Reading a Minibinder Interface on RfaH

The target is RfaH from Alcanivoracaceae, a bacterial transcription factor of the NusG family; the sequence used here may be one domain of it.

Target sequence: MHSARPQARNGTGPSRWYLIQSKPRQGDRAEENLSNQGFQCFFPQVDVQAVVGQRQVTRREPLFPGYLFIQLSEVADNWLPIRSTRGVQRLVTFADKPLPVADTIINAIRDRLAVPDGPRMLFQPGDKVRITEGAFANVEAIFERFNGEERVVLLMNLLHKTQQVCFPLRSVTRID

Where does the binder sit? It lies against a largely greasy surface. One target helix offers I105, A108, I109, R112 and L113, strands add L19, V46, Y67 and F69, and loops bring L63, F64, F94, L99, P100 and V101. Charge appears at the edges, with D127 and R174 near one end of the binder.

The binder is a 67-residue helical protein.

Starting sequence: MSRYIIRIIKYIKWRLWFLKIFLRIFINHMRAAGVNSPRDRRRLRRLEKLAERVERLMRELDRILSQ

Predicted starting complex, target first:
Amino acid sequence: MHSARPQARNGTGPSRWYLIQSKPRQGDRAEENLSNQGFQCFFPQVDVQAVVGQRQVTRREPLFPGYLFIQLSEVADNWLPIRSTRGVQRLVTFADKPLPVADTIINAIRDRLAVPDGPRMLFQPGDKVRITEGAFANVEAIFERFNGEERVVLLMNLLHKTQQVCFPLRSVTRID
Amino acid sequence: MSRYIIRIIKYIKWRLWFLKIFLRIFINHMRAAGVNSPRDRRRLRRLEKLAERVERLMRELDRILSQ
Repeated sequence: MHSARPQARNGTGPSRWYLIQSKPRQGDRAEENLSNQGFQCFFPQVDVQAVVGQRQVTRREPLFPGYLFIQLSEVADNWLPIRSTRGVQRLVTFADKPLPVADTIINAIRDRLAVPDGPRMLFQPGDKVRITEGAFANVEAIFERFNGEERVVLLMNLLHKTQQVCFPLRSVTRID
Repeated sequence: MSRYIIRIIKYIKWRLWFLKIFLRIFINHMRAAGVNSPRDRRRLRRLEKLAERVERLMRELDRILSQ
């Protein structure tokens, strides 16, 4: 059984990024199945807050609903399995030709997602927050700063002392 | 203006930037490939107008945030 793995991503060949249209709400499925075939994919997502029942939760949503990016070489890759992959509707074409997406655009998207002015702007220093899980569930605290992409530092009063304590971002909700 | 409203506006602007970039992908490729059918010319014009509207909205949001 022969693996149709794509060329390495080290920039040694003429690999380019292309746009995939997924079936409705199946971007995750398309990404997973294309990746399992050995293709390099980029499916940019953003964390957003939503309310489920009476709880505020963080959900991941596609930045471009119905679309993801795939890196392919015209020389090294077999493109035929792409359109029959579960979750994939089509490789995007214009005038019957797949058009490449410039690396500068892919890099700009990556760079912009790395800057903490997106979903992270939902908290500012001084915001009152509530911890939603764990030993400190329902305790109120003051948001101080982010600590990486998935953690926050909160000010809490513990045993008559104000302490800085680190929590998962998903465990904290704003109460203002 | 309240801090909550300012955060919402900054978030909307951040999301519009991604929409702008996505529109640029299609516009750039259609211009480079050349549009020869009336349907494709109409489609390109509509995308260009949408991109212009996105840019204007982003500039307006910048003005609001700078006040």

Its first helix makes nearly all the contacts. R3, Y4 and R7 face D127, Q124 and R174; W14, F18, F22 and I25 run along the greasy middle; H29, M30 and A33 reach L99, P100 and F94. V35, in the following loop, and D40, in the second helix, also touch F94. Every structure and every outcome here is computed, not measured, so whether any of these proteins really binds is unknown.

Each design changes the incumbent, the best so far. If it does better, all its swaps are kept; if not, all are dropped.

1. What happens when three first-helix positions change together, W14->K, F26->M and A32->G? The design underperforms in silico by a wide margin. In the incumbent, W14 packs against V46, R112, L113 and G118, F26 rests on L19, and A32 has no steady contact. The model finds no trustworthy pose for the new version, so its contacts can't be read. One plausible reason is that lysine brings a charge to a place where tryptophan offered a broad greasy face.

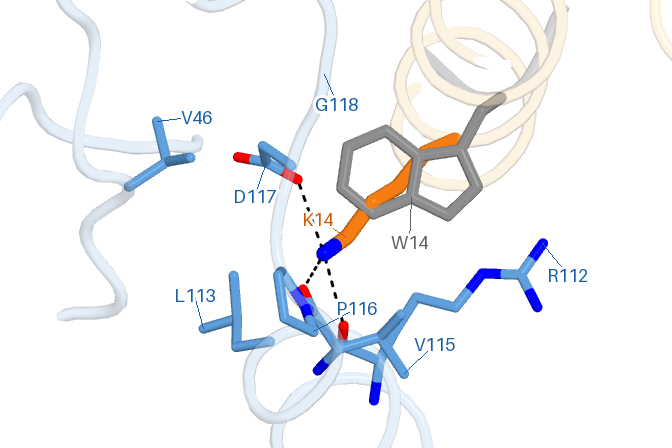
W14->K near V46, R112, L113 and G118, with the old side chain in gray, the new one in orange and the target's residues in blue. Each close-up shows one of several predicted models, with close polar atoms joined by dashes; the text goes by what most predictions agree on, which may be fewer bonds.

2. Can the first helix take K10->E and F22->W? Predicted binding is far weaker. K10 had rested on M121, while F22 nestled among L19, F64 and Y67. No reliable pose emerges, so neither swap can be blamed alone. Tryptophan is larger than phenylalanine, and may be too large for the space F22 filled.

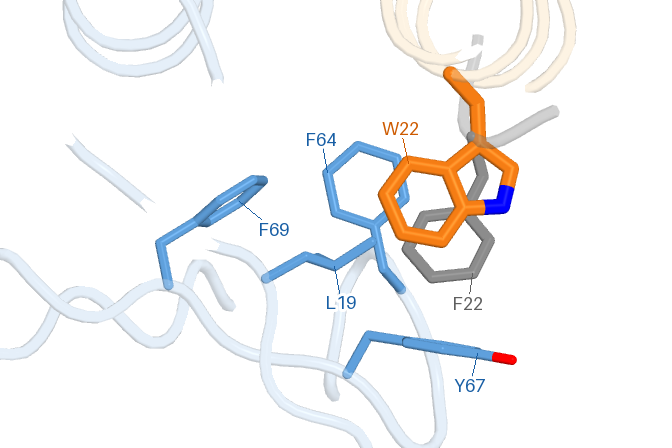
F22->W beside L19, F64, Y67 and F69 of the target.

3. Does W14->K fare differently in the company of I8->L, also in the first helix, and L47->D in the second? This design underperforms in silico, plainly though not drastically. K14 now has a visible role: it forms a salt bridge with D117, its side chain hydrogen-bonds to the backbone of V115, and it still packs on R112, a like charge. Gone are V46, L113 and G118, along with Y4's contact with R174 and R7's with Q124 and D127. Positions 8 and 47 touch nothing steadily before or after. The polar gains probably don't repay the lost packing.

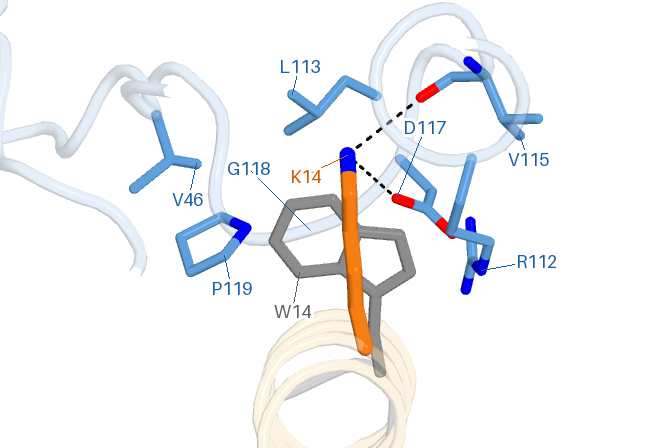
W14->K with V46, R112, L113, V115 and D117 of the target.

4. And if W14->K and I8->L come with I5->A, all in the first helix? Predicted binding drops a long way. K14 again pairs with D117, and its side chain hydrogen-bonds to the backbone of R112 and V115. W17 gains I109, but F22 loses L19 and D40 loses F94. A5 and L8 make no steady contact, as before. Lost greasy packing at position 14 is again a likely factor, though the contacts don't show why the fall is so steep.

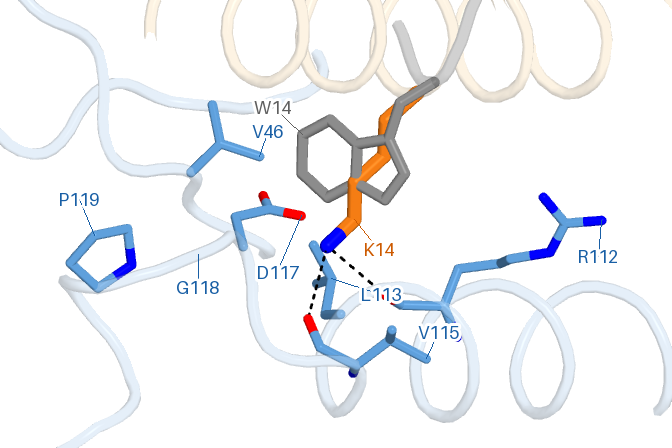
W14->K, here alongside I5->A and I8->L, near R112, L113, V115 and D117.

5. What if R7->L removes a charge near the start of the helix while I25->W adds bulk further along? The design falls far behind the incumbent in silico. R7 had bridged to D127 and packed on Q124, with R174's like charge close by; L7 finds no steady partner. W25 keeps V101 and I105 and adds L99 and P100, but gives up F69. The whole pose shifts: I21 trades I109 for I105, F22 trades Y67 for F69, Y4 loses R174, and R15's side chain hydrogen-bonds to the backbone of P62. The larger tryptophan may be what displaces the helix.

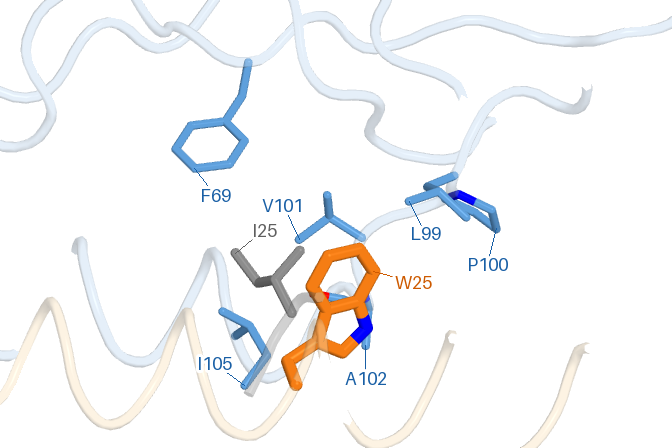
I25->W among F69, L99, P100, V101 and I105.

6. How does the greasy face respond to I21->M, F22->V and H29->Y? Predicted binding is much weaker. The incumbent's I21 packs on I109, F22 on L19, F64 and Y67, and H29 on L99 and P100. With no dependable pose, none of the replacements can be followed. Valine is much smaller than phenylalanine, so a gap at position 22 is one possible cause.

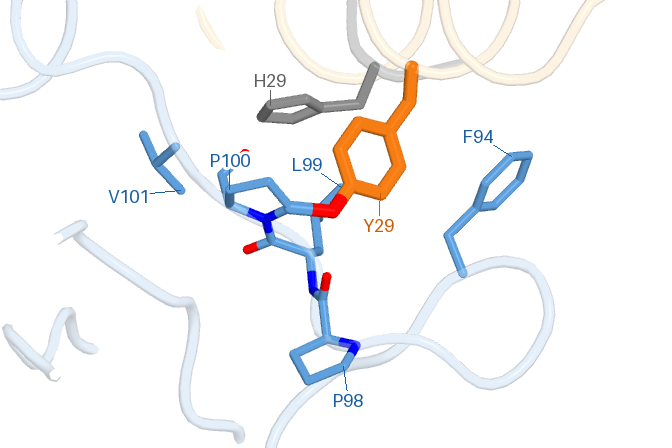
H29->Y near F94, L99 and P100 of the target.

7. Can a tyrosine replace the arginine at 7, if I21->P and F26->L arrive with R7->Y? The combination does far worse in silico. Y7 does find partners in P119, R120 and M121, and L26 moves from L19 to L99. P21, however, only grazes R112 where I21 had packed on I109. As the pose shifts, W14 loses R112 and L113, and Y4 loses R174; Y11 gains V48, R15's side chain hydrogen-bonds to the backbone of P62, and W17's backbone hydrogen-bonds to R112. Proline fits poorly inside a helix, which makes it a reasonable suspect.

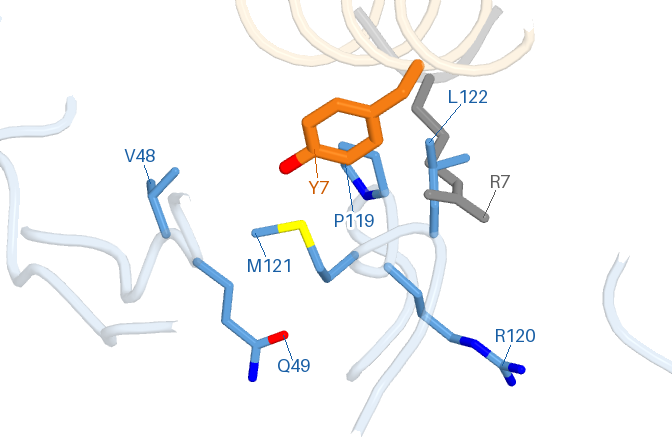
R7->Y near P119, R120 and M121, with the old binder laid onto the new pose.

8. Toward the end of the first helix, what do H29->I and M30->V do? They underperform in silico by a clear margin. I29 keeps L99 and swaps P100 for F94, V30 stays on F94, and F26 gains Y67, while V35 lets go of F94. Those contacts are close to an even trade, so they don't explain the result.

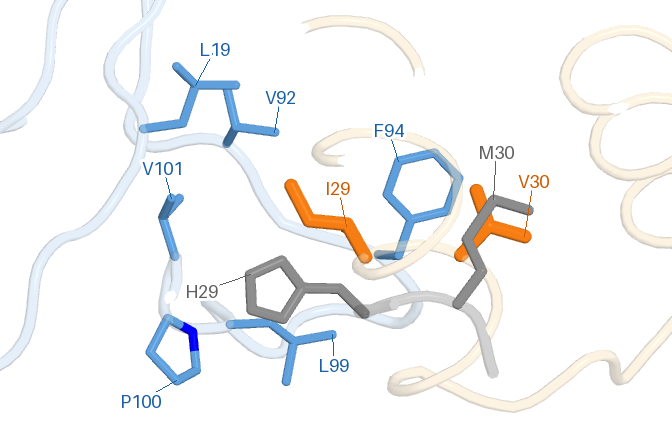
H29->I and M30->V near F94, L99 and P100.

9. What about R7->L and F18->L in the helix, with V35->D in the loop after it? Predicted binding is far weaker. F18 is the incumbent's busiest side chain, touching L63, F64, I109, R112 and L113; R7 holds D127 and Q124, and V35 sits on F94. No firm pose replaces this arrangement. Leucine is smaller than phenylalanine and may fill the space at 18 less well, but the three changes can't be separated.

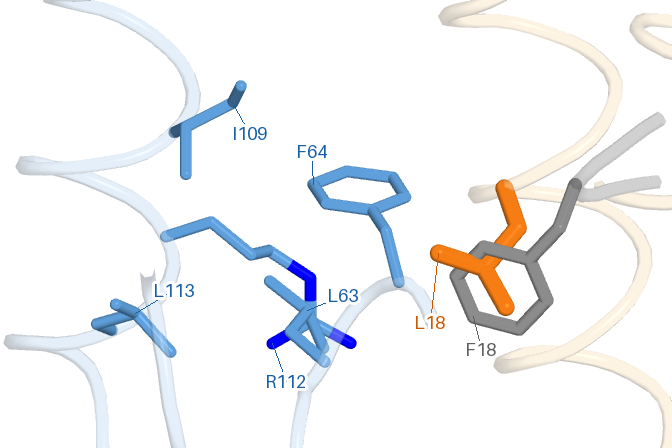
F18->L surrounded by L63, F64, I109, R112 and L113.

10. Will W14->K, F26->K and H29->L, all in the first helix, suit the surface? The incumbent beats this design by a wide margin in silico. W14 had packed on V46, R112, L113 and G118, F26 on L19, and H29 on L99 and P100. The model offers no pose to trust for the replacements. Two added charges on a greasy surface are a probable burden; L29 can't be judged in their company.

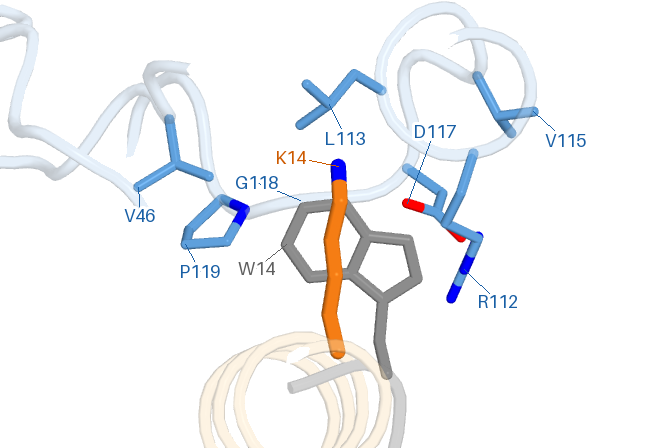
W14->K near V46, R112, L113 and D117, in the design that also carries F26->K and H29->L.

11. How do three polar replacements do in the first helix: R7->Q, I25->E and H29->K? Predicted binding is again far weaker. R7's bridge to D127, I25's packing on F69, V101 and I105, and H29's on L99 and P100 all lose their modelled basis, since no credible pose appears. Glutamate's charge seems ill suited to the greasy surroundings of position 25.

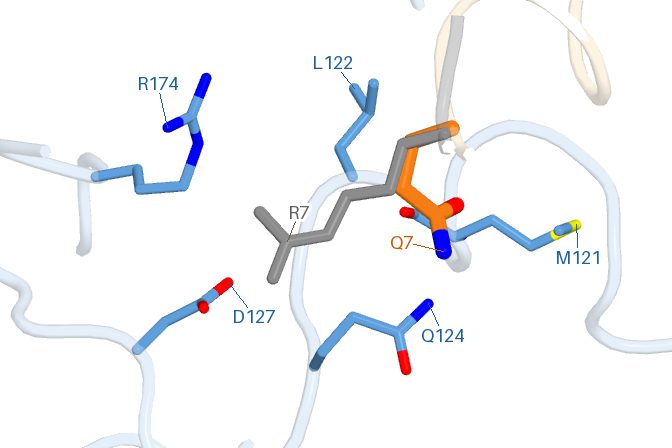
R7->Q near Q124, D127 and R174, with the variant laid onto the earlier design's pose.

12. What follows from I8->L, H29->L and A32->G, also in the first helix? This design outperforms the incumbent in silico, so all three swaps carry forward. L29 keeps L99, drops P100, and gains L19 and F94. L8 lightly meets L122, and G32 lightly meets L99. F26 adds Y67 and F94, although F22 loses L19, and V35 and D40 both leave F94. Leucine is greasier than histidine and probably suits these neighbors better, but no variant isolates its share.

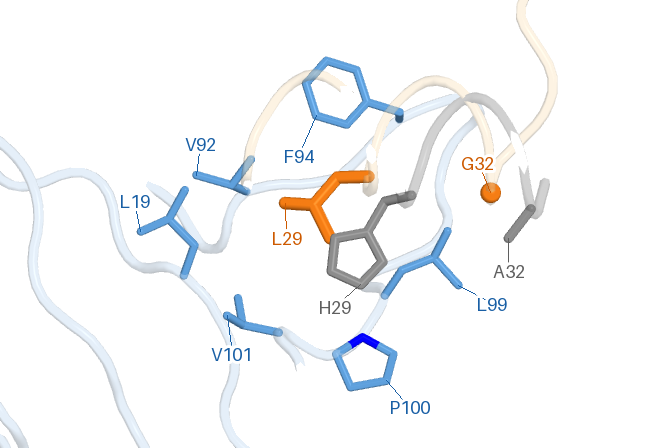
H29->L and A32->G near L19, F94, L99 and P100.

13. Against this new incumbent, what do Y4->V, Y11->E and F26->W do along the first helix? Predicted binding becomes much weaker. V4 trades packing on R174 for a faint touch on D176, and E11 trades G118 for an equally faint one on P119. W26 holds L19 and Y67 but exchanges F94 for V92. The smaller V4 has less surface to offer, yet these modest losses don't fully account for so large a drop.

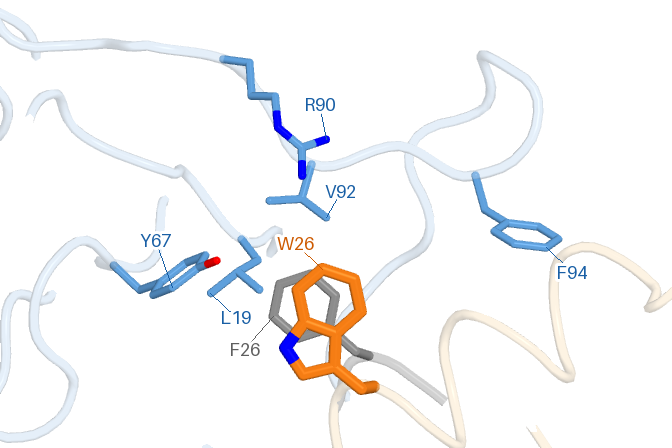
F26->W near L19, Y67, V92 and F94.

14. Does the first helix tolerate K10->L, Y11->T and W17->K? In silico it underperforms badly. K10 had only brushed M121, Y11 packed on G118, and W17 covered A108, I109 and R112. No convincing pose survives. Lysine at 17 would put a positive charge near R112 in place of a large aromatic ring, which may hurt.

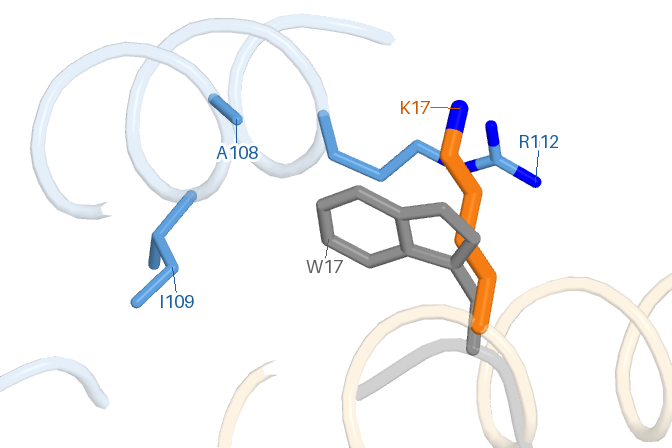
W17->K near A108, I109 and R112, with the variant laid onto the earlier design's pose.

15. What if only two neighboring residues of the first helix are trimmed, I21->V and F22->V? Predicted binding is far weaker. I21 had packed on I109, and F22 on F64 and Y67; the new version has no dependable pose. Both replacements are smaller, so the pair probably leaves too little greasy surface, with no other swap to share the blame.

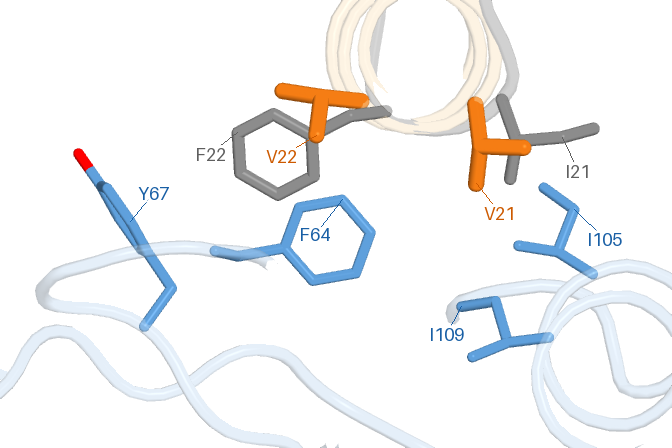
I21->V and F22->V near F64, Y67, I105 and I109.

16. How does the first helix take R3->E, R15->K and F18->R? It comes out clearly behind the incumbent in silico. E3 loses the bridge to D127, K15 loses faint touches on V46, V48 and L63, and R18 keeps only L63 of F18's five partners. The pose shifts, and W14 and W17 move onto L63 and I21 onto F64, while W17 leaves A108. A charged arginine is a likely misfit where phenylalanine met mostly greasy residues.

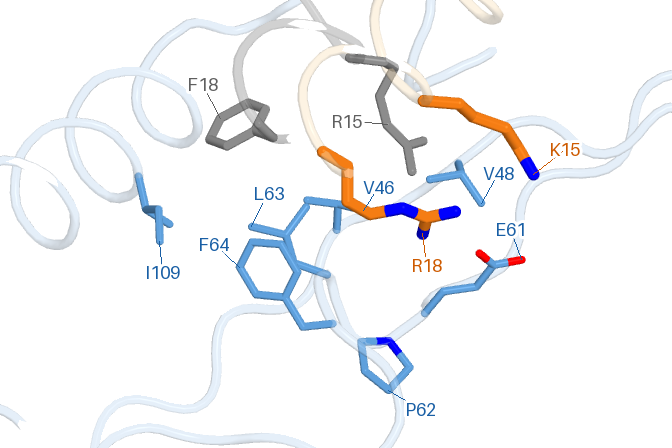
F18->R and R15->K near V46, V48, L63, F64 and I109.

17. Can aromatic rings serve at two greasy positions of the first helix, through I25->F and L29->Y? Predicted binding is weaker, by a plain margin. F25 gains P100 and A102 but loses F69; Y29 keeps L99 and picks up P100, but loses L19 and F94. The pose shifts too: F22 gains L19 and F69 but loses Y67, F26 swaps Y67 for V101, and I21 leaves I109. The added bulk may be pushing the helix out of register.

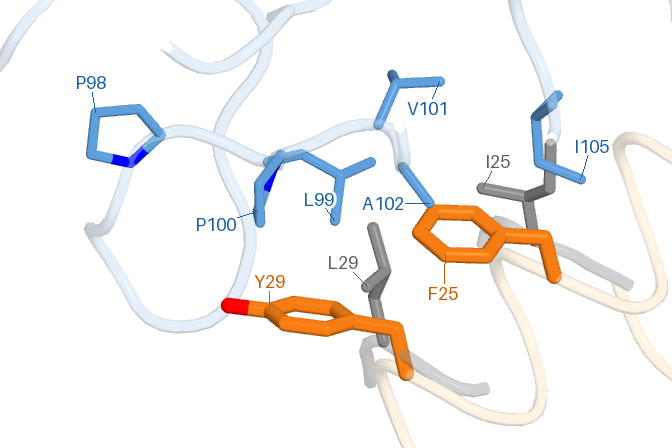
I25->F and L29->Y near L99, P100, V101, A102 and I105, with the old binder laid onto the new pose.

18. What do R7->Y and F26->M do together, one near each end of the first helix? The pair outperforms the incumbent in silico, and both swaps are kept. Y7 gives up D127 and Q124 and packs on M121, while M26 keeps F94 but drops L19 and Y67. Nearby, R3 packs on L122 and its side chain hydrogen-bonds to the backbone of V172, and Y4 gains E149. Tyrosine's aromatic ring may suit M121 better than a charge does, though the gain belongs to the pair.

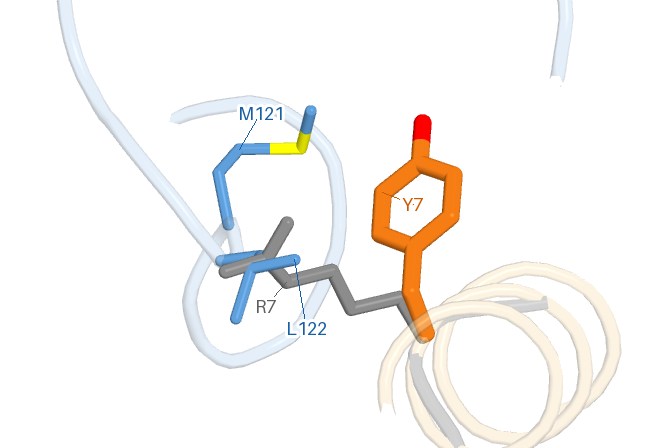
R7->Y near M121 and L122, with the old binder laid onto the new pose.

That last design is the overall best, with predicted binding far stronger than the starting design's. It carries R7->Y, I8->L, F26->M, H29->L and A32->G.

Final sequence: MSRYIIYLIKYIKWRLWFLKIFLRIMINLMRGAGVNSPRDRRRLRRLEKLAERVERLMRELDRILSQ

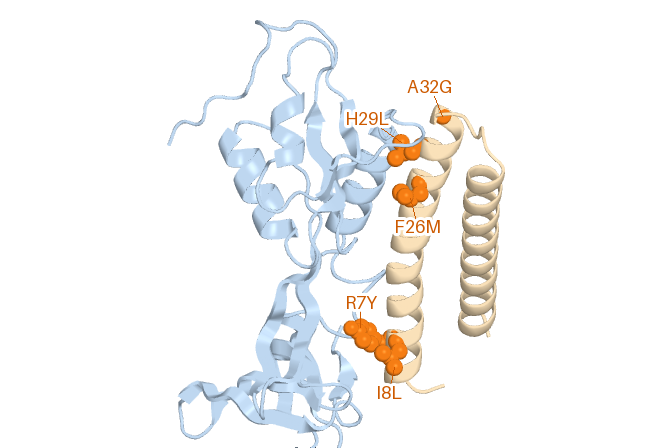
The whole final complex, with the target in pale blue, the binder in pale orange and the side chains that differ from the start as orange spheres.

What, then, does this target want from a binder? The predictions favor one helix with a continuous greasy face. At its center, W14, F18, I21, F22 and I25 meet V46, L63, F64, Y67, F69, V101, I105, I109 and L113, and no replacement tried at any of them does better. Position 14 favors tryptophan: lysine underperforms every time, even when it bridges to D117, though always with other swaps. Position 18 favors phenylalanine over leucine or arginine, and 22 favors it over tryptophan or valine. Position 25 favors isoleucine over larger aromatics or a charge. W17, beside A108 and R112, also looks worth keeping, on the evidence of one mixed design.

The ends of the helix leave more room. Leucine at 29 appears in both improvements, reaching L19, F94 and L99, but it doesn't rescue a design that carries two misplaced lysines. Methionine at 26 and tyrosine at 7 succeed together, yet each also appears in a failing combination, so their value depends on context. R3 and Y4 can add contacts at L122, V172, E149 and L169.

What do the predictions advise against? Charges set into the greasy face, proline within the helix, and changes of size at the central positions, whether larger or smaller. Most of these warnings come from swaps made together, so they are best treated as guides for the next design, not as rules.